The target was a macro domain-containing protein, shown here as the sequence used for modelling; macro domains are best known for binding ADP-ribose and related molecules.

Target sequence: MNGVQFVFVFGSNLAGRHGKGAALYAKQHFGAEYGVGVGRTGNAYAIPTKDRELRTLSLEVVEEGIKAFIEYARERAREAPYEIFILTPIGCGLAGHAKANIAEIFKRLSLPENVLLSNTWVTD

The binder was a minibinder of 83 residues built from three helices.

Starting sequence: MSSETKRKIRRYLDRMRRLNDIMQREYEELKRNGGSEEEILRLYLRFRDEAQRLFNKLSEYMFQLDDDELDKIWEELVRRENR

The two are predicted to dock like this:
């Protein structure tokens, strides 16, 4: 809502523990909230990649979370057009999903211009 | 994990954070000075383009790491920034 700003998009667990890795960084610096494992809090957006027991979610569920984020970012582009969503590596830090499988999801999707996706995902 | 890869990731993350801070300051100054919608859009596009360039470089190094290595980098950054 407050104009031009980065929003940190990170892989989470459904319990919202945010106790390690990128999720802990999001909690400390971008407003990710303990107990919230999906969606926007502060200047952070959680895309779930693990369940409450920290087991890897299926690729289909991860893709659903990515699509929900994309729809949210599109709505933000209309309502608060100067947010810049930094989509960090997600799912690829999980032993259960090869980077190529996650990259294929991004190659199929149309992302709004307010979402920064690494070209590493989409280059040949 | 090479110490060079870790150093590069830390450097690009620091640059991203600095870019965010500069962007926030410039936006607040522009608003205080009655900046037009066109001026705000130009500021946004410039910072988005720079953020994309930095993020591409950061991601190239992050994709070289396995999960444990990447988690340690994030946790090191948390410790250093909590000083």
């Amino acid at each position: 809502m407050n104009g031009v700003q980065f929003v940190f998009v990170f892989g989470s667990n459904l319990a919202g523990r945010h106790g390690k890795g990128a999720a802990l960084y999001a909690k400390q610096h971008f407003g990710a909230e303990y107990g919230v494992g999906v969606g926007r809090t502060g200047n952070a957006y959680a895309i779930p990649t693990k369940d409450r027991e920290l087991r890897t979610l299926s690729l289909e569920v991860v893709e659903e979370g990515i699509k929900a984020f994309i729809e949210y970012a599109r709505e933000r582009a209309r309502e608060a057009p100067y947010e810049i969503f930094i989509l960090t590596p997600i799912g690829c830090g999980l032993a259960g999903h090869a980077k190529a499988n996650i990259a294929e999801i991004f190659k199929r999707l149309s992302l709004p211009e307010n979402v920064l996706l690494s070209n590493t995902w989409v280059t040949d | 994990m090479s110490s060079e890869t870790k150093r590069k990731i830390r450097r690009y993350l620091d640059r991203m954070r600095r870019l965010n801070d500069i962007m926030q300051r410039e936006y607040e100054e522009l608003k205080r000075n009655g900046g037009s919608e066109e001026e705000i859009l130009r500021l946004y596009l410039r910072f988005r383009d720079e953020a994309q360039r930095l993020f591409n470089k950061l991601s190239e190094y992050m994709f070289q790491l396995d999960d444990d290595e990447l988690d340690k980098i994030w946790e090191e950054l948390v410790r250093r920034e909590n000083r």

The effects reported here, structures and outcomes alike, were computed from a structural model and not measured; they are likely but remain unverified.

The target site combined a greasy centre with a polar rim. Its centre was formed by strand residues Phe6, Phe8, Ile84 and Ile86, flanked by the loop residues Tyr82, Leu116 and Leu117. On one side lay a helix carrying Ala22, Leu24, Tyr25, Gln28 and His29, preceded by the loop residues Lys20 and Gly21. On the other lay Pro89, Lys99 and the segment from Glu113 to Trp121.

In the starting model, binder helix 1 placed Met16, Leu19, Asn20 and Met23 over target Phe6 and its neighbours. Helix 2 ran from target Tyr82 to Trp121: binder Tyr44 covered Tyr82 and Ile84, Arg48 formed a salt bridge with Glu113, and Phe55 filled a pocket lined by Ile86, Leu87, Thr88, Leu116, Leu117 and Ser118. Helix 3 set Trp74 against Phe8, Gly21, Ala22 and Tyr25. Each mutant below was compared with the incumbent, the best design at that point.

After p.Ile40Leu plus p.Phe55Trp, both in helix 2, the binder was predicted to show parity in affinity with the incumbent, which was retained. Binder Ile40 had rested on target Tyr82, and Leu40 nearly lost that contact. Trp55 kept Ile86, Leu87, Thr88 and Leu116, gave up Leu117 and Ser118, and added a side-chain hydrogen bond to the backbone of Leu87. The pocket probably accepted Trp because it, too, is large and aromatic.

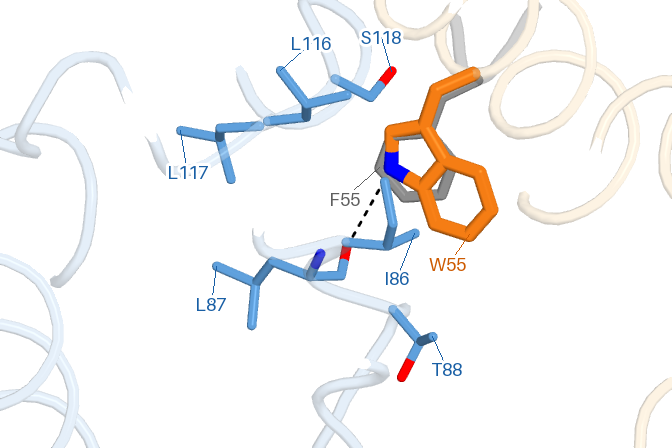
Close-up of p.Phe55Trp, with the old side chain in gray, the new one in orange and target residues Ile86, Leu87, Thr88, Leu116, Leu117 and Ser118 in blue. Only one of the repeated predictions is pictured each time, with dashes for its possible hydrogen bonds; the text follows the consensus of the predictions, so the two can differ.

The next mutant carried p.Asp71Ser, in helix 3, and the substitution was expected to leave binding as it was; the incumbent stood. Binder Asp71 had lain against target Gly21. Ser71 instead formed a hydrogen bond to the backbone of Gly21 and touched Leu94. Both side chains are small and polar, which may be why the exchange mattered little beside this exposed glycine loop.

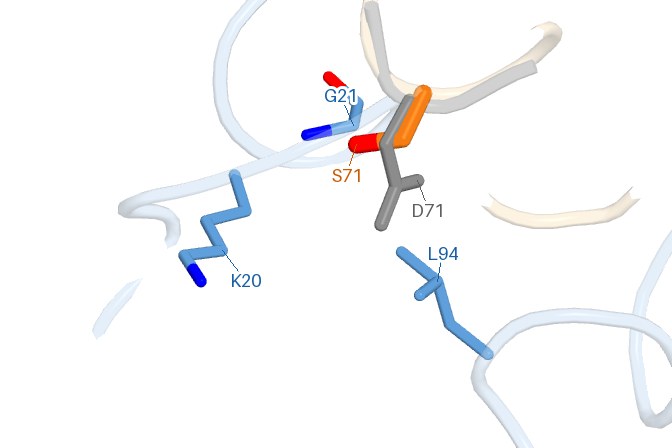
Close-up of p.Asp71Ser beside target residues Lys20, Gly21 and Leu94.

Had p.Phe55Arg plus p.Glu81Lys been adopted, the target was expected to be held more weakly, so the incumbent was kept. In helix 2, Arg55 retained only Thr88 and a hydrogen bond to the backbone of Leu87, where Phe55 had reached six target residues. In helix 3, Glu81 had made a hydrogen bond to target His29, whereas Lys81 had no steady contact. A charged side chain was probably a poor substitute for Phe in a largely greasy pocket, though the two substitutions were not separated.

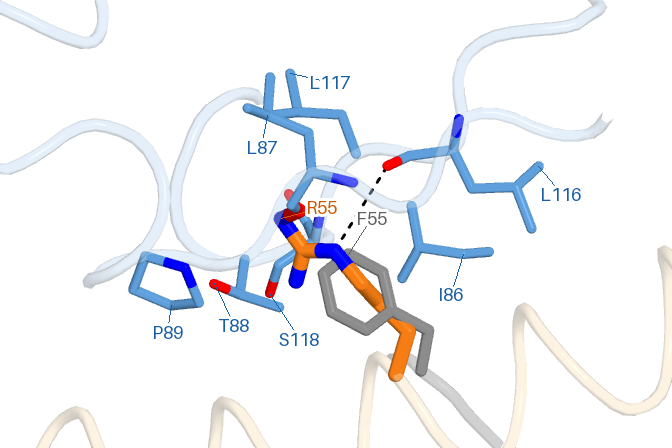
Close-up of p.Phe55Arg with target residues Ile86, Leu87, Thr88, Pro89, Leu116, Leu117 and Ser118.

The substitution p.Leu65Tyr, in the loop between helices 2 and 3, was evaluated for its effect on binding to the target, and the predicted call was neutral; the incumbent did not change. Leu65 had made only marginal contact with target Lys99, and Tyr65 made equally marginal contact with Cys92. The position seemed to sit at the edge of the interface, where a larger aromatic ring found little to cover.

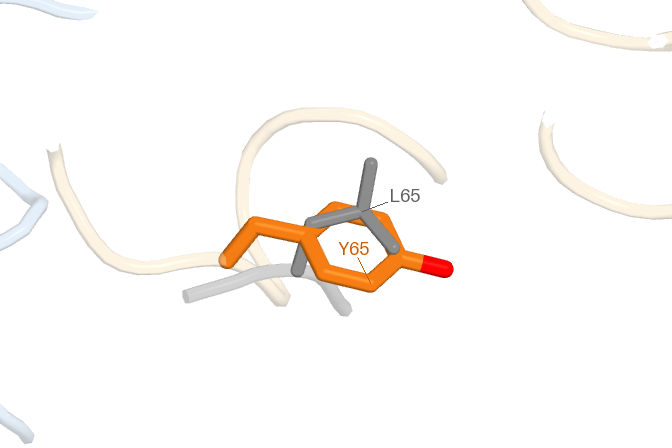
Close-up of p.Leu65Tyr, where no target residue lay close enough to be drawn.

Predicted binding of the mutant with p.Tyr44Leu plus p.Asn56His, both in helix 2, was worse than that of the incumbent, which was retained. Binder Tyr44 had covered target Tyr82 and Ile84; Leu44 kept Tyr82, lost Ile84 and touched Val4. Asn56 had both rested on target Asn119 and formed a hydrogen bond to its backbone, and His56 kept the contact without the hydrogen bond. That lost polar link may have contributed, but the pair did not show which substitution was responsible.

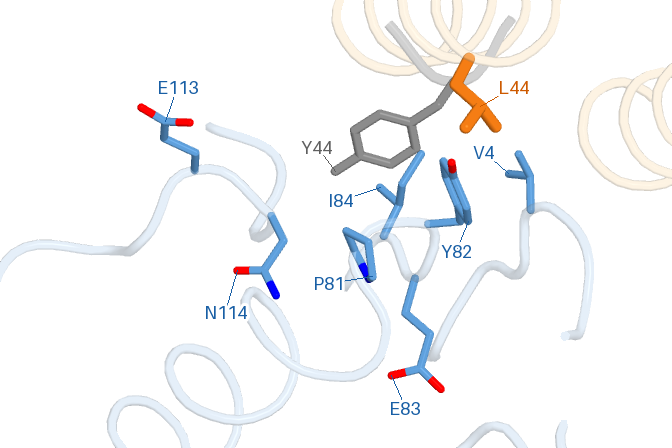
Close-up of p.Tyr44Leu with target residues Val4, Pro81, Tyr82, Glu83, Ile84, Glu113 and Asn114.

After p.Asn20Leu plus p.Phe63Tyr, the binder was predicted to show a loss in affinity relative to the incumbent, which stayed in place. Position 20, in helix 1, rested on target Phe6 with either side chain. At the end of helix 2, Phe63 had contacted Pro89, Thr120 and Trp121, and its backbone had formed a hydrogen bond to Lys99. Tyr63 contacted only Lys99 and Thr120. The added hydroxyl may have fitted this partly greasy patch less well, although the double mutant left the cause open.

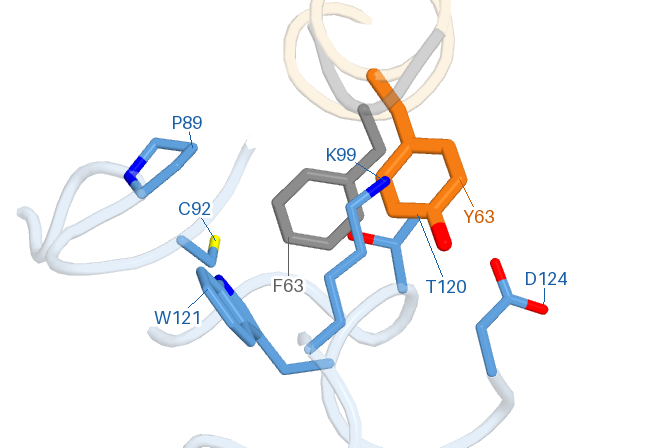
Close-up of p.Phe63Tyr with target residues Pro89, Cys92, Lys99, Thr120, Trp121 and Asp124.

The combination p.Met62Gly plus p.Asp71Glu was expected to weaken binding, and the incumbent was unchanged. In helix 2, Met62 had covered target Pro89; Gly62, with no side chain to offer, made only faint contact with Ile90 and Lys99. In helix 3, Glu71 formed a hydrogen bond to the backbone of Gly21, but the similar bond from binder Glu75 disappeared. The loss of greasy cover at position 62 was a plausible cause, not an isolated one.

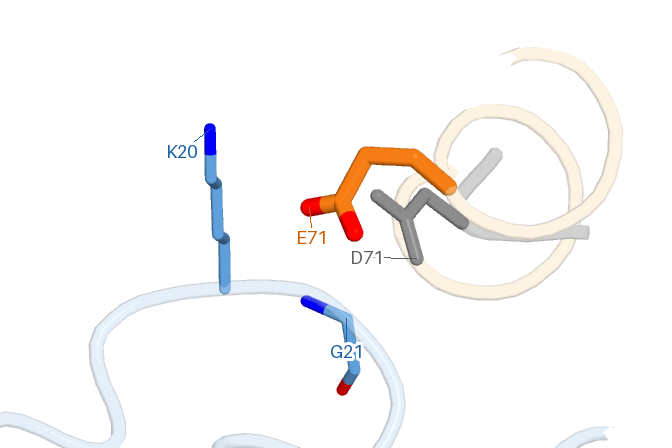
Close-up of p.Asp71Glu beside target residues Lys20 and Gly21.

With p.Leu41Glu plus p.Trp74Tyr adopted, the target was expected to be held much more tightly, a large predicted gain, and this mutant became the incumbent. In helix 2, Leu41 had rested on target Tyr82, while Glu41 scarcely reached it. In helix 3, Tyr74 touched the same four residues as Trp74 had: Phe8, Gly21, Ala22 and Tyr25. Elsewhere, binder Leu13 gained Tyr25 and Arg17 gained His29. Tyr is smaller than Trp yet still aromatic, which may have suited this surface, but the contacts did not account for so large an effect, nor was it assigned to either substitution.

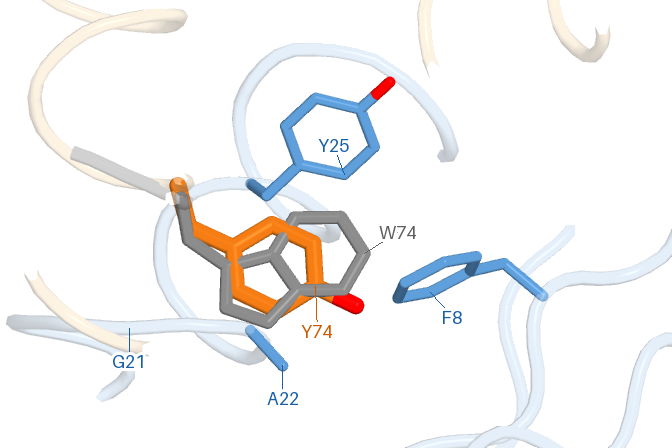
Close-up of p.Trp74Tyr with target residues Phe8, Gly21, Ala22 and Tyr25.

The pair p.Glu41Met plus p.Phe55Leu, tested on this new background, was evaluated for its effect on binding to the target, and the predicted call was neutral; the incumbent was kept. Met41 regained the contact with target Tyr82 that Glu41 had nearly lacked. Leu55 held Ile86, Leu116, Leu117 and Ser118 but released Leu87 and Thr88. Leu is smaller than Phe but still greasy, which probably let it serve in the same pocket. Any opposing effects of the two substitutions would have been hidden.

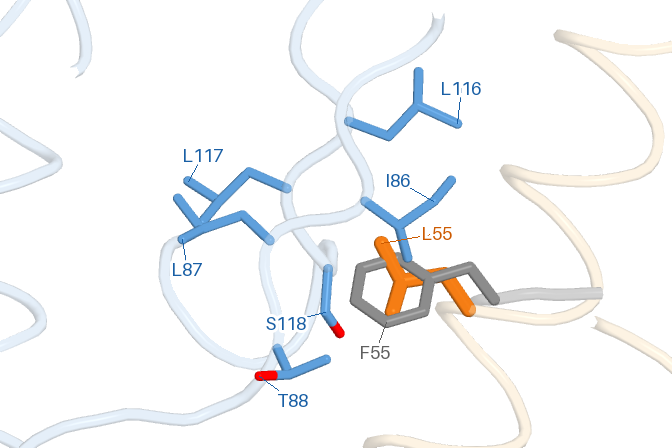
Close-up of p.Phe55Leu with target residues Ile86, Leu87, Thr88, Leu116, Leu117 and Ser118.

Predicted binding of the mutant with p.Ser59Thr plus p.Asp67Glu was better than that of the incumbent, and it took over that role. In helix 2, Thr59 kept the hydrogen bond of Ser59 to target Ser118 and added contact with Pro89 and Ser118. In helix 3, Asp67 had touched Gly93 and Leu94 and formed a hydrogen bond to the backbone of Leu94; Glu67 gave these up for a salt bridge with Lys50. The extra methyl group of Thr and the longer acidic side chain of Glu were both plausible contributors, but their shares were not resolved.

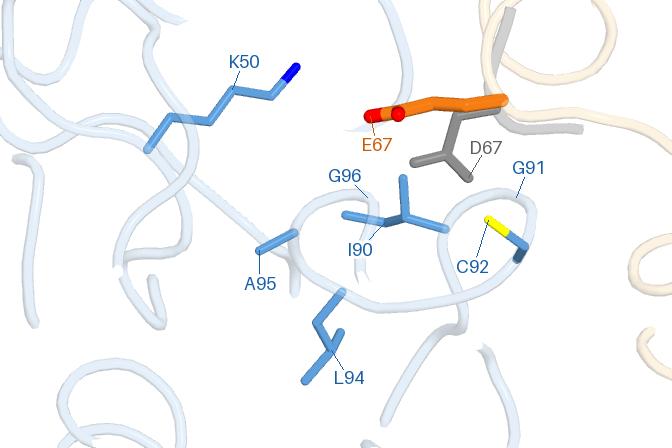
Close-up of p.Asp67Glu with target residues Lys50, Ile90, Gly91, Cys92, Leu94, Ala95 and Gly96.

After p.Gln24Lys plus p.Asp71Asn, the binder was predicted to show parity in affinity with the incumbent, which was retained. In helix 1, Lys24 rested on target Gln5 just as Gln24 had. In helix 3, Asn71 kept the contact with Gly21 and added a hydrogen bond to the backbone of Ala22. All the side chains involved were polar, and the extra hydrogen bond brought no predicted advantage.

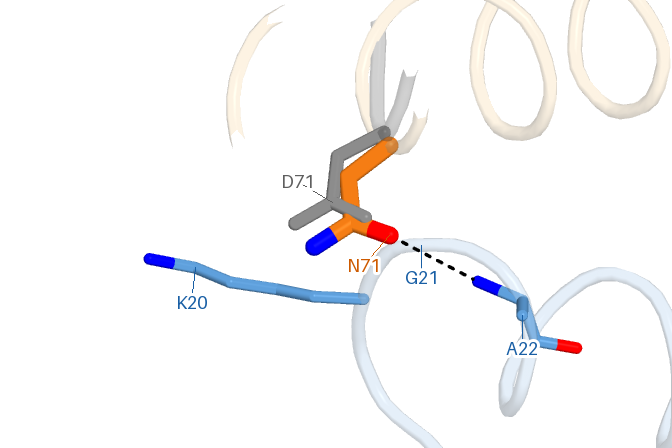
Close-up of p.Asp71Asn with target residues Lys20, Gly21 and Ala22.

The single substitution p.Glu75Thr, in helix 3, was expected to improve binding, and the mutant became the incumbent. Glu75 had touched target Lys20 and Gly21 and formed a hydrogen bond to the backbone of Gly21. Thr75 kept that hydrogen bond but lost the other contacts. In helix 1, Arg17 exchanged a hydrogen bond to His29 for one to Tyr25. The shorter, uncharged side chain was evidently compatible with the glycine loop in the model, but the contacts did not explain why it was predicted to be better.

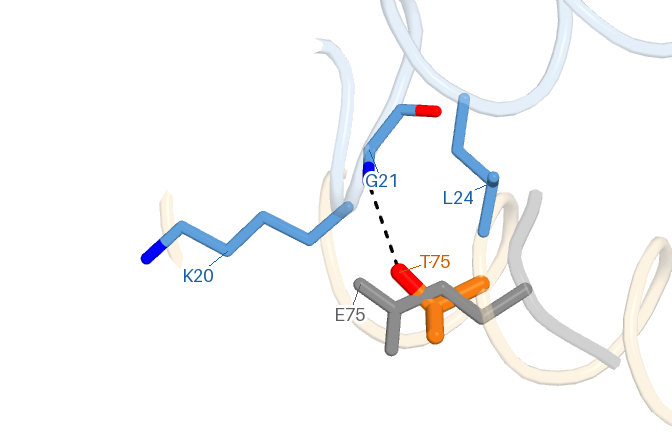
Close-up of p.Glu75Thr with target residues Lys20, Gly21 and Leu24.

Had p.Leu43Asn plus p.Tyr44Ala been adopted, the target was expected to be held equally tightly, so the incumbent remained. In helix 2, Leu43 had covered target Val4, and Asn43 had no steady contact. Tyr44 had reached Tyr82 and Ile84, and Ala44 kept only Tyr82. Binder Glu37 also lost its hydrogen bond to Tyr82, while Glu41 moved against that residue. The losses would suggest weaker binding, and the contacts did not clearly explain why none was predicted.

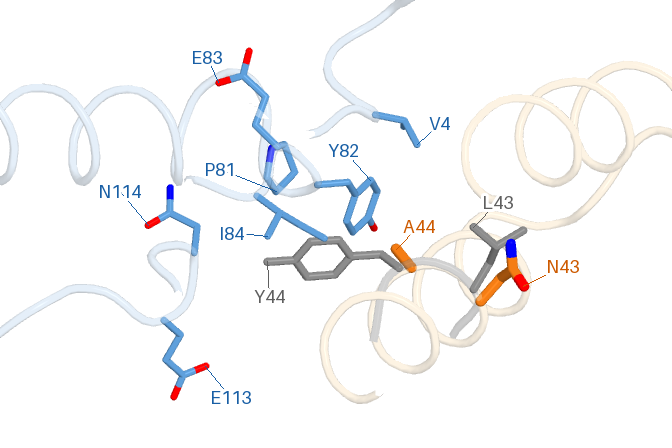
Close-up of p.Leu43Asn plus p.Tyr44Ala with target residues Val4, Pro81, Tyr82, Glu83, Ile84, Glu113 and Asn114.

The substitution p.Asn20Glu, in helix 1, was evaluated for its effect on binding to the target, and the predicted call was neutral; the incumbent was not replaced. Both Asn20 and Glu20 rested on target Phe6 and formed a hydrogen bond to its backbone. Both are polar, and this preserved pairing probably explained the small effect, despite the added negative charge.

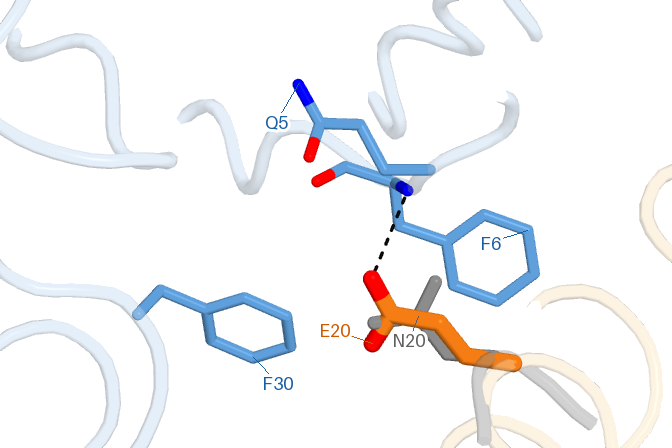
Close-up of p.Asn20Glu with target residues Gln5, Phe6 and Phe30.

Predicted binding of the p.Met16Leu mutant was on par with that of the incumbent, which was kept. This helix 1 residue had touched target Phe6 and Ile86 as Met, and touched only Phe6 as Leu. The two side chains are similarly greasy, so the patch probably registered little difference.

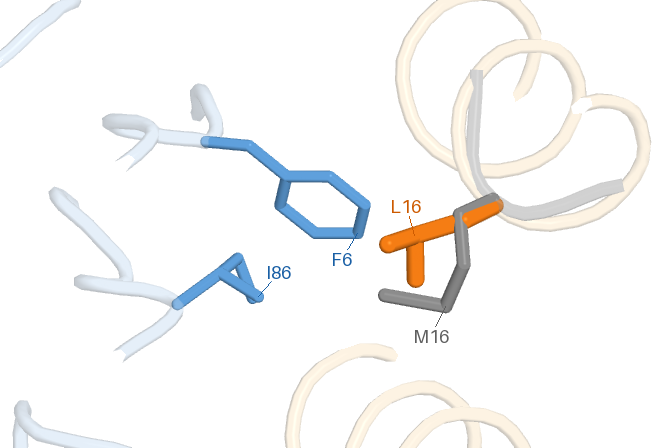
Close-up of p.Met16Leu with target residues Phe6 and Ile86.

After p.Asp14Arg plus p.Tyr27His, both in helix 1, the binder was predicted to show parity in affinity with the incumbent, which stood. Neither Asp14 nor Arg14 had a steady target contact. His27 kept the contacts of Tyr27 with Gly3 and Val4, and added Tyr82 and a hydrogen bond to the backbone of Val4. Both Tyr and His are aromatic rings with polar character, which may be why they were interchangeable here.

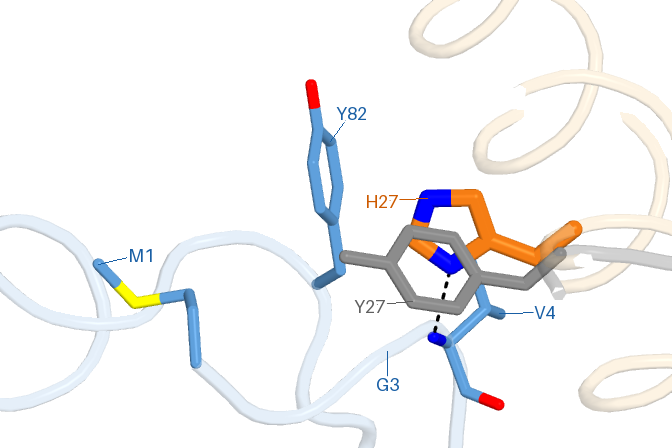
Close-up of p.Tyr27His with target residues Met1, Gly3, Val4 and Tyr82.

The overall best design therefore carried p.Leu41Glu, p.Ser59Thr, p.Asp67Glu, p.Trp74Tyr and p.Glu75Thr, and its predicted binding was far better than that of the starting design.

Final sequence: MSSETKRKIRRYLDRMRRLNDIMQREYEELKRNGGSEEEIERLYLRFRDEAQRLFNKLTEYMFQLDEDELDKIYTELVRRENR

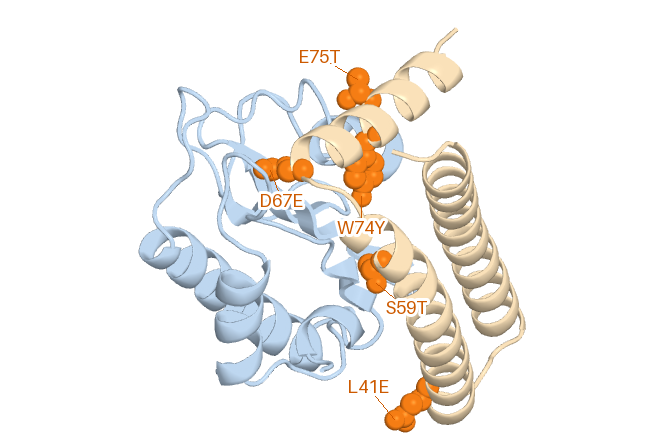
The whole final complex, with the target in pale blue, the binder in pale orange and the side chains that differed from the start as orange spheres.

Taken together, the predictions favored a binder that covered the target's greasy centre and answered its rim with short polar or well-placed charged groups. In the final model, Met16, Leu19 and Met23 covered the strands around Phe6, where Leu also served at position 16. At position 55, the pocket beside Ile86 and Leu116 favored a greasy side chain: Phe, Trp and Leu appeared interchangeable, with the last two tested only in pairs, while Arg belonged to a weaker pair and was best avoided.

Position 74 called for an aromatic side chain against Phe8, Gly21, Ala22 and Tyr25. Tyr was favored over Trp, with the doubt that Glu41 arrived alongside it. Near Gly21, Thr75 was the one improvement isolated to a single position, and position 71 tolerated Asp, Ser or Asn. Thr59 and Glu67 were favored as a pair, against Pro89 and Ser118 and opposite Lys50 respectively.

Toward Lys99 and Trp121, the predictions advised keeping Met62 and Phe63, and keeping Asn56 for its hydrogen bond to the backbone of Asn119, though each was altered only within a weaker pair. At position 20, Asn or Glu paired with the backbone of Phe6, whereas Leu appeared only in a weaker pair. Position 44 gave a mixed picture, since Leu and Ala came out differently in different company. Counting contacts alone was a poor guide: some mutants gained them without benefit, and Thr75 was favored despite making fewer.